# Designing a minibinder for a Lachnospiraceae GNAT acetyltransferase

The target was a GNAT family acetyltransferase from a Lachnospiraceae bacterium, possibly a single domain of the protein. Its binding site combined helices near the N terminus with neighboring loops and exposed several aromatic side chains.

Target sequence: MAFHRKEFYSLLFYEYGEAYFASSDGMRARLAREPLQNVHWTPPDKRGPAVLLATWWTGPFAYAATPAEEMTSREFPYSEQGLDEAVAWLNGELDRYLAEKDRTQ

Starting binder, 93 residues: SLEELEEEVKEALAEFDEQVAREFIALLRFLKRKYIAYIDDPSAYKSESALKKEMRELLNEFLSEYKDLSSSFRKEIEEEFDKFVDALIKEFN

Predicted structure:
Amino acid sequence: MAFHRKEFYSLLFYEYGEAYFASSDGMRARLAREPLQNVHWTPPDKRGPAVLLATWWTGPFAYAATPAEEMTSREFPYSEQGLDEAVAWLNGELDRYLAEKDRTQ
Amino acid sequence: SLEELEEEVKEALAEFDEQVAREFIALLRFLKRKYIAYIDDPSAYKSESALKKEMRELLNEFLSEYKDLSSSFRKEIEEEFDKFVDALIKEFN
Repeated sequence: MAFHRKEFYSLLFYEYGEAYFASSDGMRARLAREPLQNVHWTPPDKRGPAVLLATWWTGPFAYAATPAEEMTSREFPYSEQGLDEAVAWLNGELDRYLAEKDRTQ
Repeated sequence: SLEELEEEVKEALAEFDEQVAREFIALLRFLKRKYIAYIDDPSAYKSESALKKEMRELLNEFLSEYKDLSSSFRKEIEEEFDKFVDALIKEFN
């Protein structure tokens, strides 16, 4: 597995409004709080529900330059357990991608 | 500048633990965004003192996440926090 859970920080990193970016073997990934905007200004009791949104893509460009239809996303609970689940999902997707890549080469 | 101070803080803390240092920098950037928003619209807080209290509470939350840090590392984090908040307030006053 190439996405290591310890490198994804604690949930607080995401609560501070940061997105985490990683790559492995041609797969690029992003993990962030959804919604992300203005979290610094919204009181906790007024933020509404949030999730961890994990996204991966294989194109050559960064997240902001990649069309949404080329990306695959999944929501996870906004918690430490959801963070564990998101990283596990990304590794499962990486394994599938690499298996398909090997079959077509 | 505040960007220079962020890098100095990151370098100082990275000698202890680089990943904790990077997450702490994320906290400092969050505090900067909060303070700038307060300057732009002061009605969000009863006072600057109330905002400073919230900033201290955020530090305590950060430190509670990292219970296993050495006492010297925790002290360094607290010192760098105080330096940054003082610089932040000075920058906009």

The binder's second helix ran across the site, from the target's Y9 and F13 past Y16 to H40 and W41, flanked by the following loop and the third helix. Every structure and outcome here was computed, and none was measured. Each candidate was made from, and compared with, the best design so far, called the parent. Swaps and numbered positions always refer to the binder.

## The second helix and its contacts

The first candidate combined E to A at position 23, A to S at position 44 and E to Y at position 65. Binder E23 had packed against the target's Y9 and F13 and hydrogen-bonded to S10. Position 44 had no steady contact, and position 65 lay against the target's S10 and L12, near the like charge of E80. The swaps were predicted to be severely damaging, and the parent stayed. No reliable pose emerged, possibly because alanine could not supply the side-chain hydrogen bonds to S10.

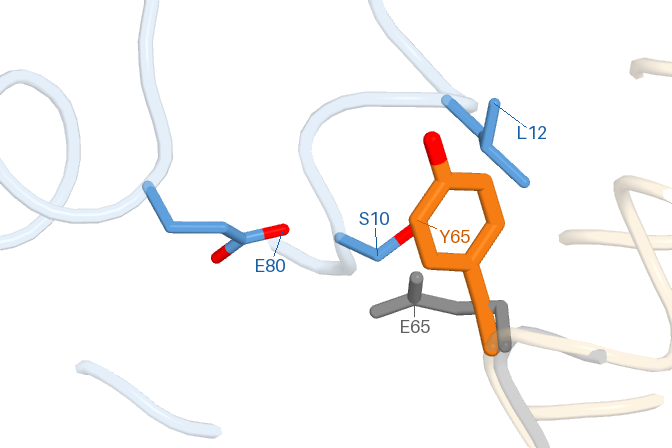
E to Y at position 65, overlaid on the parent's pose near S10, L12 and E80, with the old side chain gray, the new one orange and target residues blue. Here and below, any dashes link polar atoms that lie close in one sampled model; the discussion ignores those that don't recur across predictions.

Next came F to Y at position 30, K to M at position 34 and E to A at position 79. The phenylalanine had rested on the target's Y16, V39 and H40, the lysine had contacted H40 and hydrogen-bonded to its backbone, and position 79 lay outside the interface. This candidate was a better predicted binder and became the parent. Binder Y30 still packed against the target's Y16 but now also contacted and hydrogen-bonded to W41 and R47, while binder M34 leaned on W41. The salt bridge to the target's E18 passed from binder R33 to R29. The added hydroxyl and a nonpolar neighbor for the tryptophan plausibly both helped, though neither was tested alone.

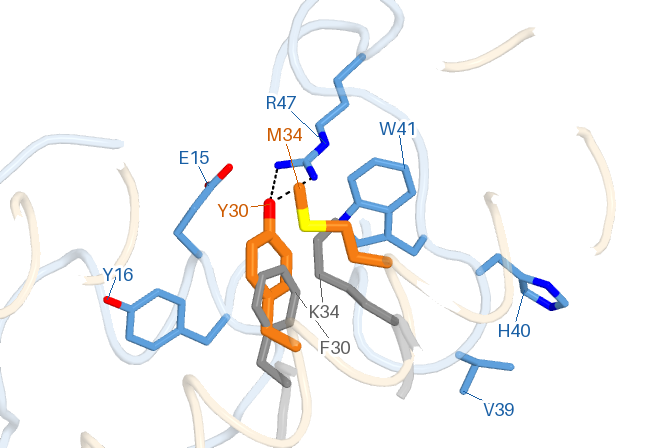
F to Y at position 30 and K to M at position 34, with the target's Y16, H40, W41 and R47.

E to Q at position 23 was tried with L to E at position 27 and R to K at position 33. The glutamate had bonded to the target's S10, the leucine had covered Y16, and the arginine had hydrogen-bonded to the backbone of Y16 and N38. The calculation strongly disfavored the set and could not place the binder with confidence. Losing one carboxylate at S10 while pressing another against an aromatic ring may have been responsible.

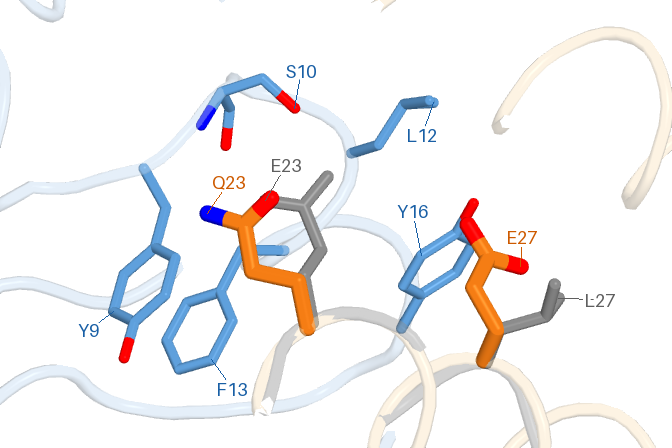
E to Q at position 23 and L to E at position 27, overlaid on the parent's pose near the target's S10, F13 and Y16.

Another candidate carried R to K at position 22, R to N at position 33 and E to K at position 65. The old residues had touched the target's Y9, Y16 and N38, and L12, respectively. The swaps were predicted to be tolerated, with no real gain, so the parent was kept. Both lysines preserved the earlier packing, and binder K65 added a salt bridge to the target's E80, while binder N33 only grazed H40. Either the arginine's backbone bonds were dispensable or the new charge pair offset their loss.

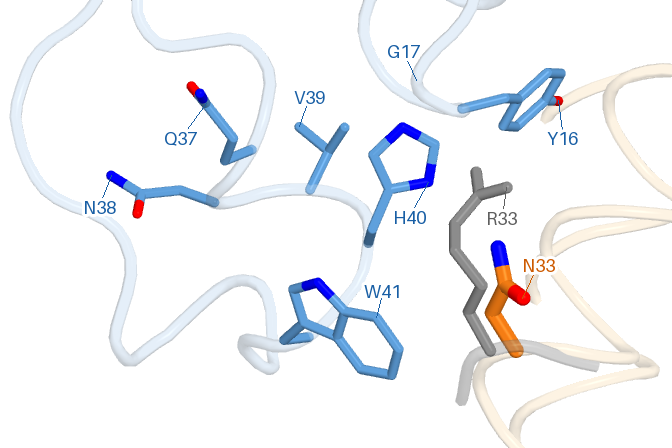
R to N at position 33, with the target's Y16, N38 and H40.

Y to V at position 30, M to W at position 34 and A to Y at position 44 followed. The tyrosine had linked the target's Y16, W41 and R47, the methionine had rested on W41, and the alanine had brushed P43. The predicted effect was strongly negative, with no dependable pose. Valine lacked the tyrosine's reach and hydroxyl, and the new rings may have crowded the target's W41.

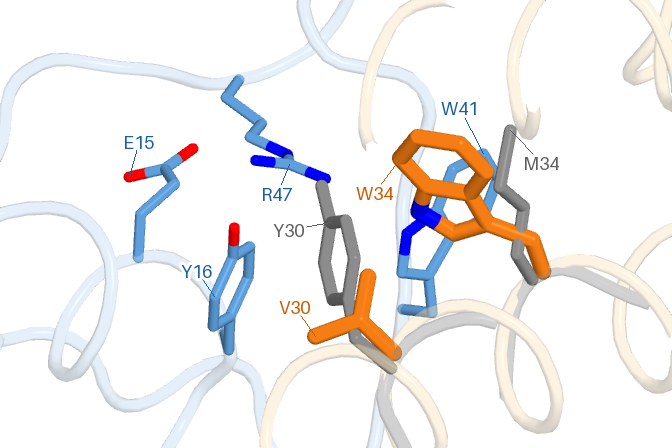
Y to V at position 30 and M to W at position 34, overlaid on the parent's pose near the target's Y16, W41 and R47.

Q to E at position 19 was paired with R to Y at position 33. The glutamine had packed on the target's Y9 and hydrogen-bonded to the backbone of K6, and the arginine had bonded to the backbone of Y16 and N38. This was a far poorer predicted binder, and its placement was uncertain. Glutamate normally cannot donate a hydrogen bond as glutamine does, and a rigid ring may have fitted poorly where a small asparagine had been accepted.

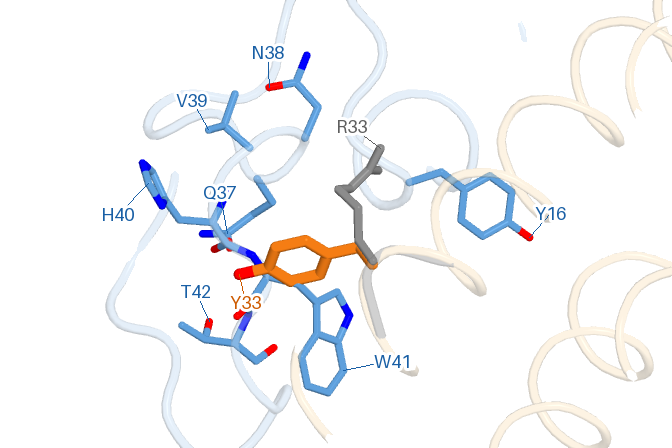
R to Y at position 33, overlaid on the parent's pose near the target's Y16, N38 and H40.

The next swaps were E to K at position 23, A to M at position 26 and L to Y at position 58. The glutamate had bonded to the target's S10, the alanine had nestled against F13, Y16 and E18, and the leucine had only skimmed Y16. Together they were predicted to weaken binding greatly, and no convincing complex formed. Lysine could not accept hydrogen bonds from S10, and methionine probably needed more room than position 26 offered.

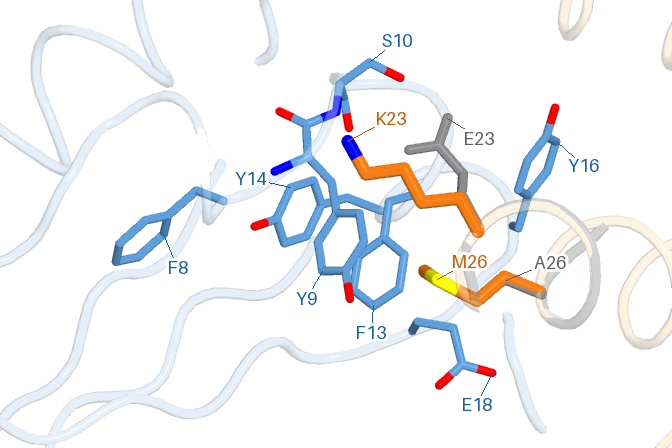
E to K at position 23 and A to M at position 26, overlaid on the parent's pose near the target's S10, F13, Y16 and E18.

Y to L at position 30 came with L to K at position 58. The old residues had shared the target's Y16, the tyrosine closely and the leucine marginally, and the tyrosine had also bonded to W41 and R47. The calculation heavily disfavored the pair and gave no trustworthy pose. Hydrophobic bulk alone apparently could not replace the tyrosine, although the lysine may have contributed.

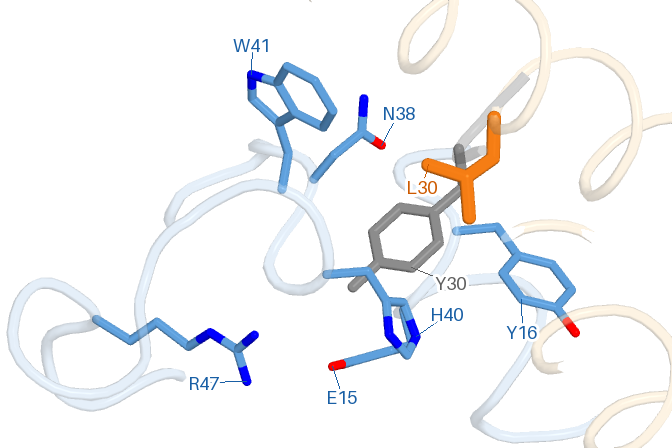
Y to L at position 30, with the target's Y16, W41 and R47.

## The loop, the third helix and the central contacts

In the loop, Y to F at position 45 altered a ring that packed against the target's W41. It was accompanied by K to R at position 90, away from the interface. The pair was predicted to be advantageous and was carried forward. Binder F45 kept the W41 contact, and binder R33 gained packing on the target's V39. A less polar ring may have suited the tryptophan, but the contacts did not clearly explain the gain.

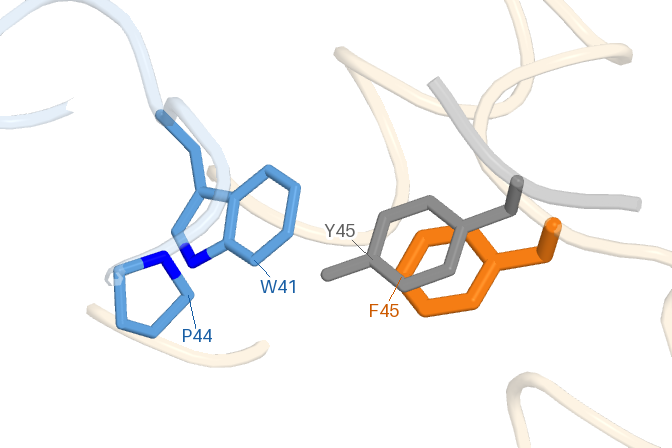
Y to F at position 45, with the target's W41 and P44.

L to F at position 27, Y to W at position 30 and M to V at position 34 changed the residues covering the target's Y16, W41 and R47. The candidate was a much poorer predicted binder, without a credible pose. Larger rings may have competed for space around Y16, and the tyrosine hydroxyl was gone.

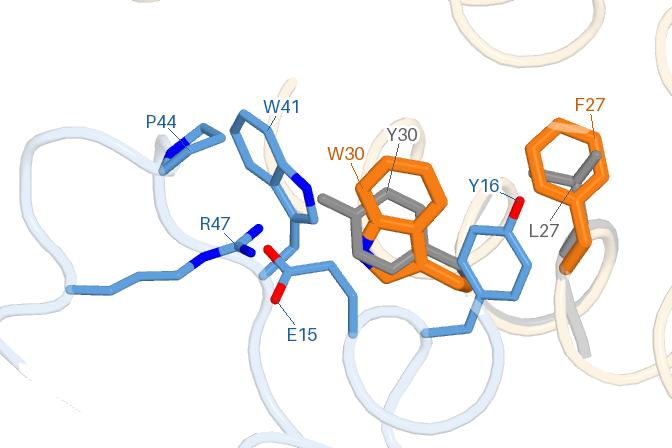
Y to W at position 30 and L to F at position 27, overlaid on the parent's pose near the target's Y16, W41 and R47.

The following candidate had L to Q at position 27, R to M at position 33 and M to Q at position 34. The leucine had packed on the target's Y16, the arginine had bonded to its backbone and touched N38 and V39, and the methionine had packed on W41. The predicted effect was large and negative, leaving the binding mode unresolved. Polar amides were perhaps poor covers for the target's rings, though no single swap could be blamed.

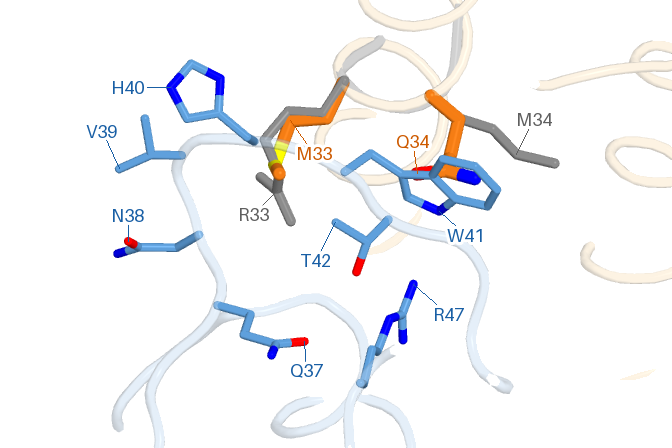
R to M at position 33 and M to Q at position 34, overlaid on the parent's pose near the target's N38, V39 and W41.

E to M at position 23, M to Y at position 34 and F to I at position 62 replaced partners of the target's S10, W41 and Y16, respectively. They were predicted to be highly damaging, and no firm pose was found. Methionine could offer packing but no comparable hydrogen bonds to S10. Every replacement of binder E23 had now coincided with a lost pose, always alongside other swaps.

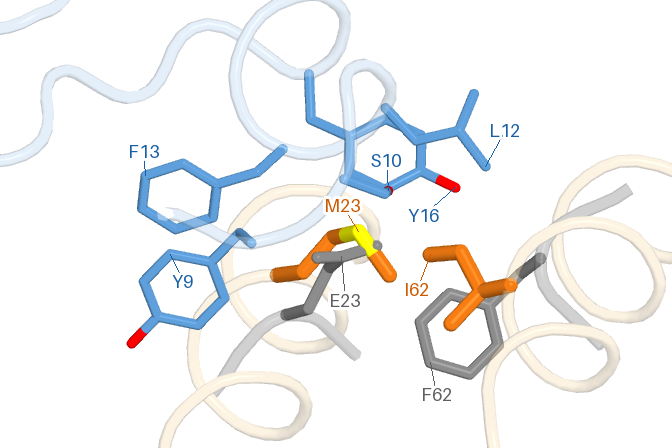
E to M at position 23 and F to I at position 62, overlaid on the parent's pose near the target's S10, F13 and Y16.

Next were A to L at position 44, E to V at position 65 and D to A at position 86. Positions 44 and 86 had no steady contact in this parent, while the glutamate touched the target's L12 near the acidic E80. The swaps were predicted to strengthen binding, and this candidate became the parent. Binder L44 reached the target's W41 and P43, and binder V65 kept the L12 contact without the charge repulsion. Binder E23 also gained a hydrogen bond to the target's F13 backbone. The extra loop packing seemed a likely contributor, since an earlier candidate had removed the repulsion without a net gain.

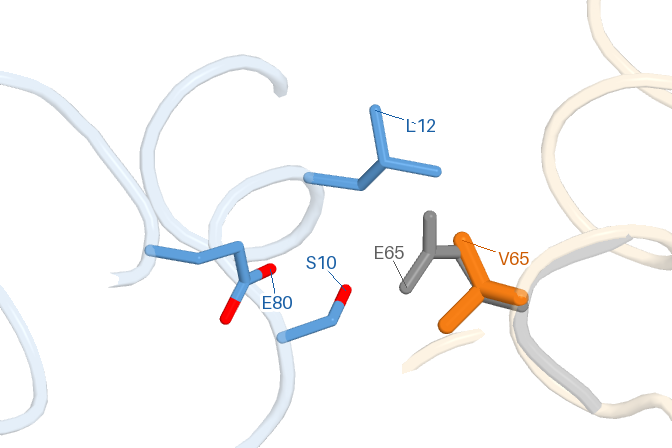
E to V at position 65, with the target's S10, L12 and E80.

L to Q at position 27, L to K at position 58 and F to Y at position 62 all concerned the target's Y16, which positions 27 and 62 had packed against and position 58 had grazed. The calculation disfavored this candidate, and the parent stayed. Binder Q27 packed against and hydrogen-bonded to Y16, but binder K58 made only slight contact with it, as did binder Y62 with both Y16 and L12. The new bond evidently did not repay a looser, more polar setting for the ring.

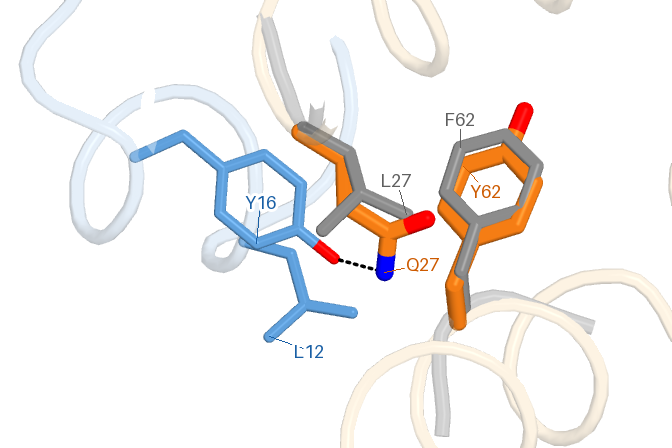
L to Q at position 27 and F to Y at position 62, with the target's L12 and Y16.

A to E at position 26 and Y to E at position 30 were combined with E to D at position 61. The alanine had sat against the target's F13, Y16 and E18, the tyrosine against Y16, W41 and R47, and the glutamate against L12. Predicted binding weakened sharply, and the binder could not be positioned reliably. The swaps probably forced charges into aromatic packing, one of them beside the acidic E18.

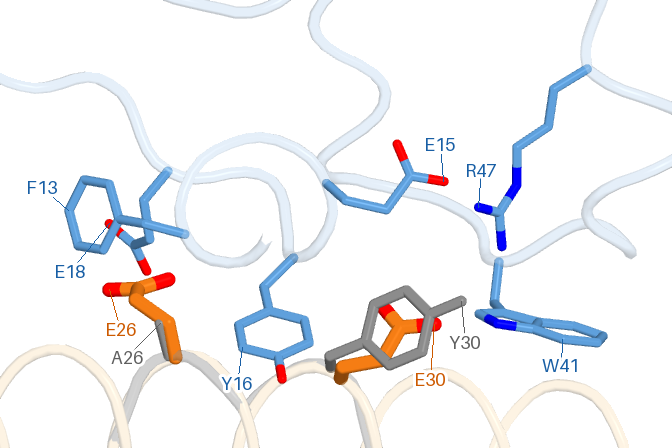
Y to E at position 30 and A to E at position 26, overlaid on the parent's pose near the target's F13, Y16, E18 and R47.

Y to R at position 30, M to L at position 34 and L to M at position 58 came next. The tyrosine had bonded to the target's W41 and R47, the methionine had packed on W41, and the leucine had brushed Y16. The calculation strongly disfavored them. Binder R30 packed on the target's Y16 and bonded to the backbone of Y16 and H40, but lost W41 and R47. Binder L34 and M58 both touched W41, and M58 also packed on Y16. These contacts apparently could not replace the tyrosine's, and binder A26 also lost its packing on the target's Y16.

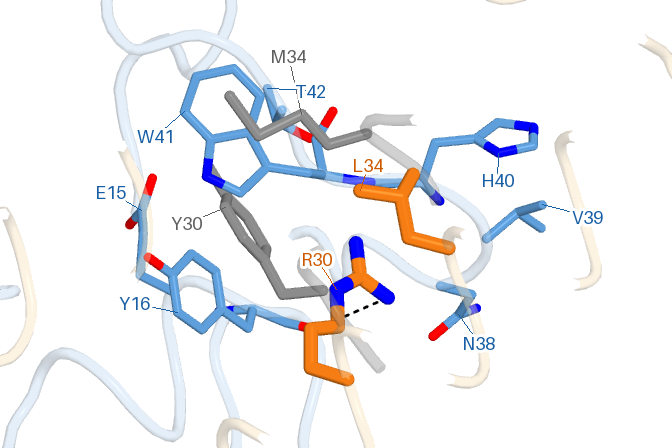
Y to R at position 30 and M to L at position 34, with the target's Y16, H40 and W41.

Y to W at position 30 was also tried with L to T at position 44 and E to D at position 61. The old residues had contacted the target's Y16, W41 and R47, its W41 and P43, and its L12, respectively. The result was a far poorer predicted binder. Binder W30 packed against the same residues but lost the hydrogen bonds, binder T44 no longer reached the target's P43, and binder D61 scarcely met L12. The missing hydroxyl and the shorter side chains may all have mattered.

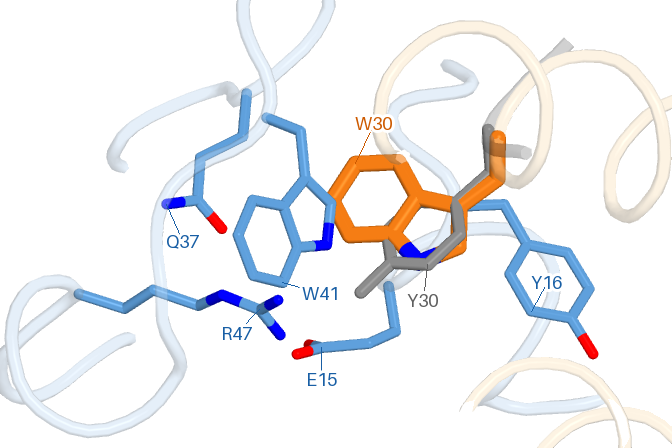
Y to W at position 30, with the target's Y16, W41 and R47.

## The interface as a whole

The best design carried Y30, M34, L44, F45 and V65 at the interface, and A79, A86 and R90 away from it. It was a far better predicted binder than the start, with a confidently modelled interface.

Final sequence: SLEELEEEVKEALAEFDEQVAREFIALLRYLKRMYIAYIDDPSLFKSESALKKEMRELLNEFLSVYKDLSSSFRKEIEAEFDKFVAALIREFN

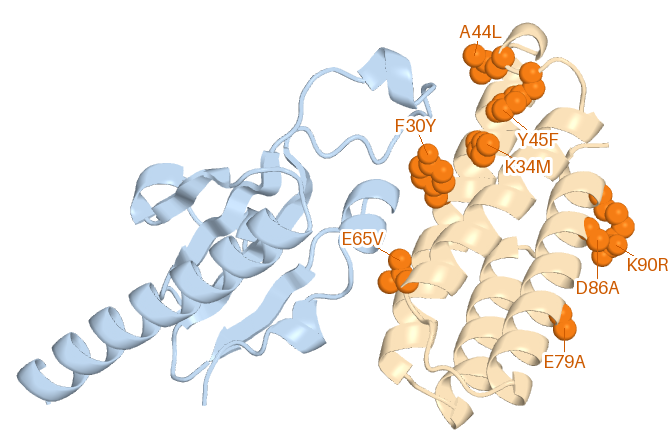
The final complex, with the target pale blue, the binder pale orange and side chains that differ from the start as orange spheres.

The predictions favored a second helix held by glutamate at position 23, bonding to the target's S10 and F13 backbone, and tyrosine at position 30, packing on Y16 and bonding to W41 and R47. A small alanine fitted position 26. Nonpolar side chains suited the target's exposed rings: leucine at position 27 and phenylalanine at 62 for Y16, and methionine at 34, leucine at 44 and phenylalanine at 45 for W41. Glutamine at position 19 bonded to the target's K6 backbone, arginine at 29 paired with E18, and glutamate at 61 and valine at 65 covered L12. Positions 22, 33 and 65 allowed some variation.

Because swaps were always made in groups, these preferences remained inferences. The calculations argued against replacing binder E23 or Y30, enlarging position 26, putting bulky rings at position 34, and surrounding the target's Y16 with charged or more polar side chains.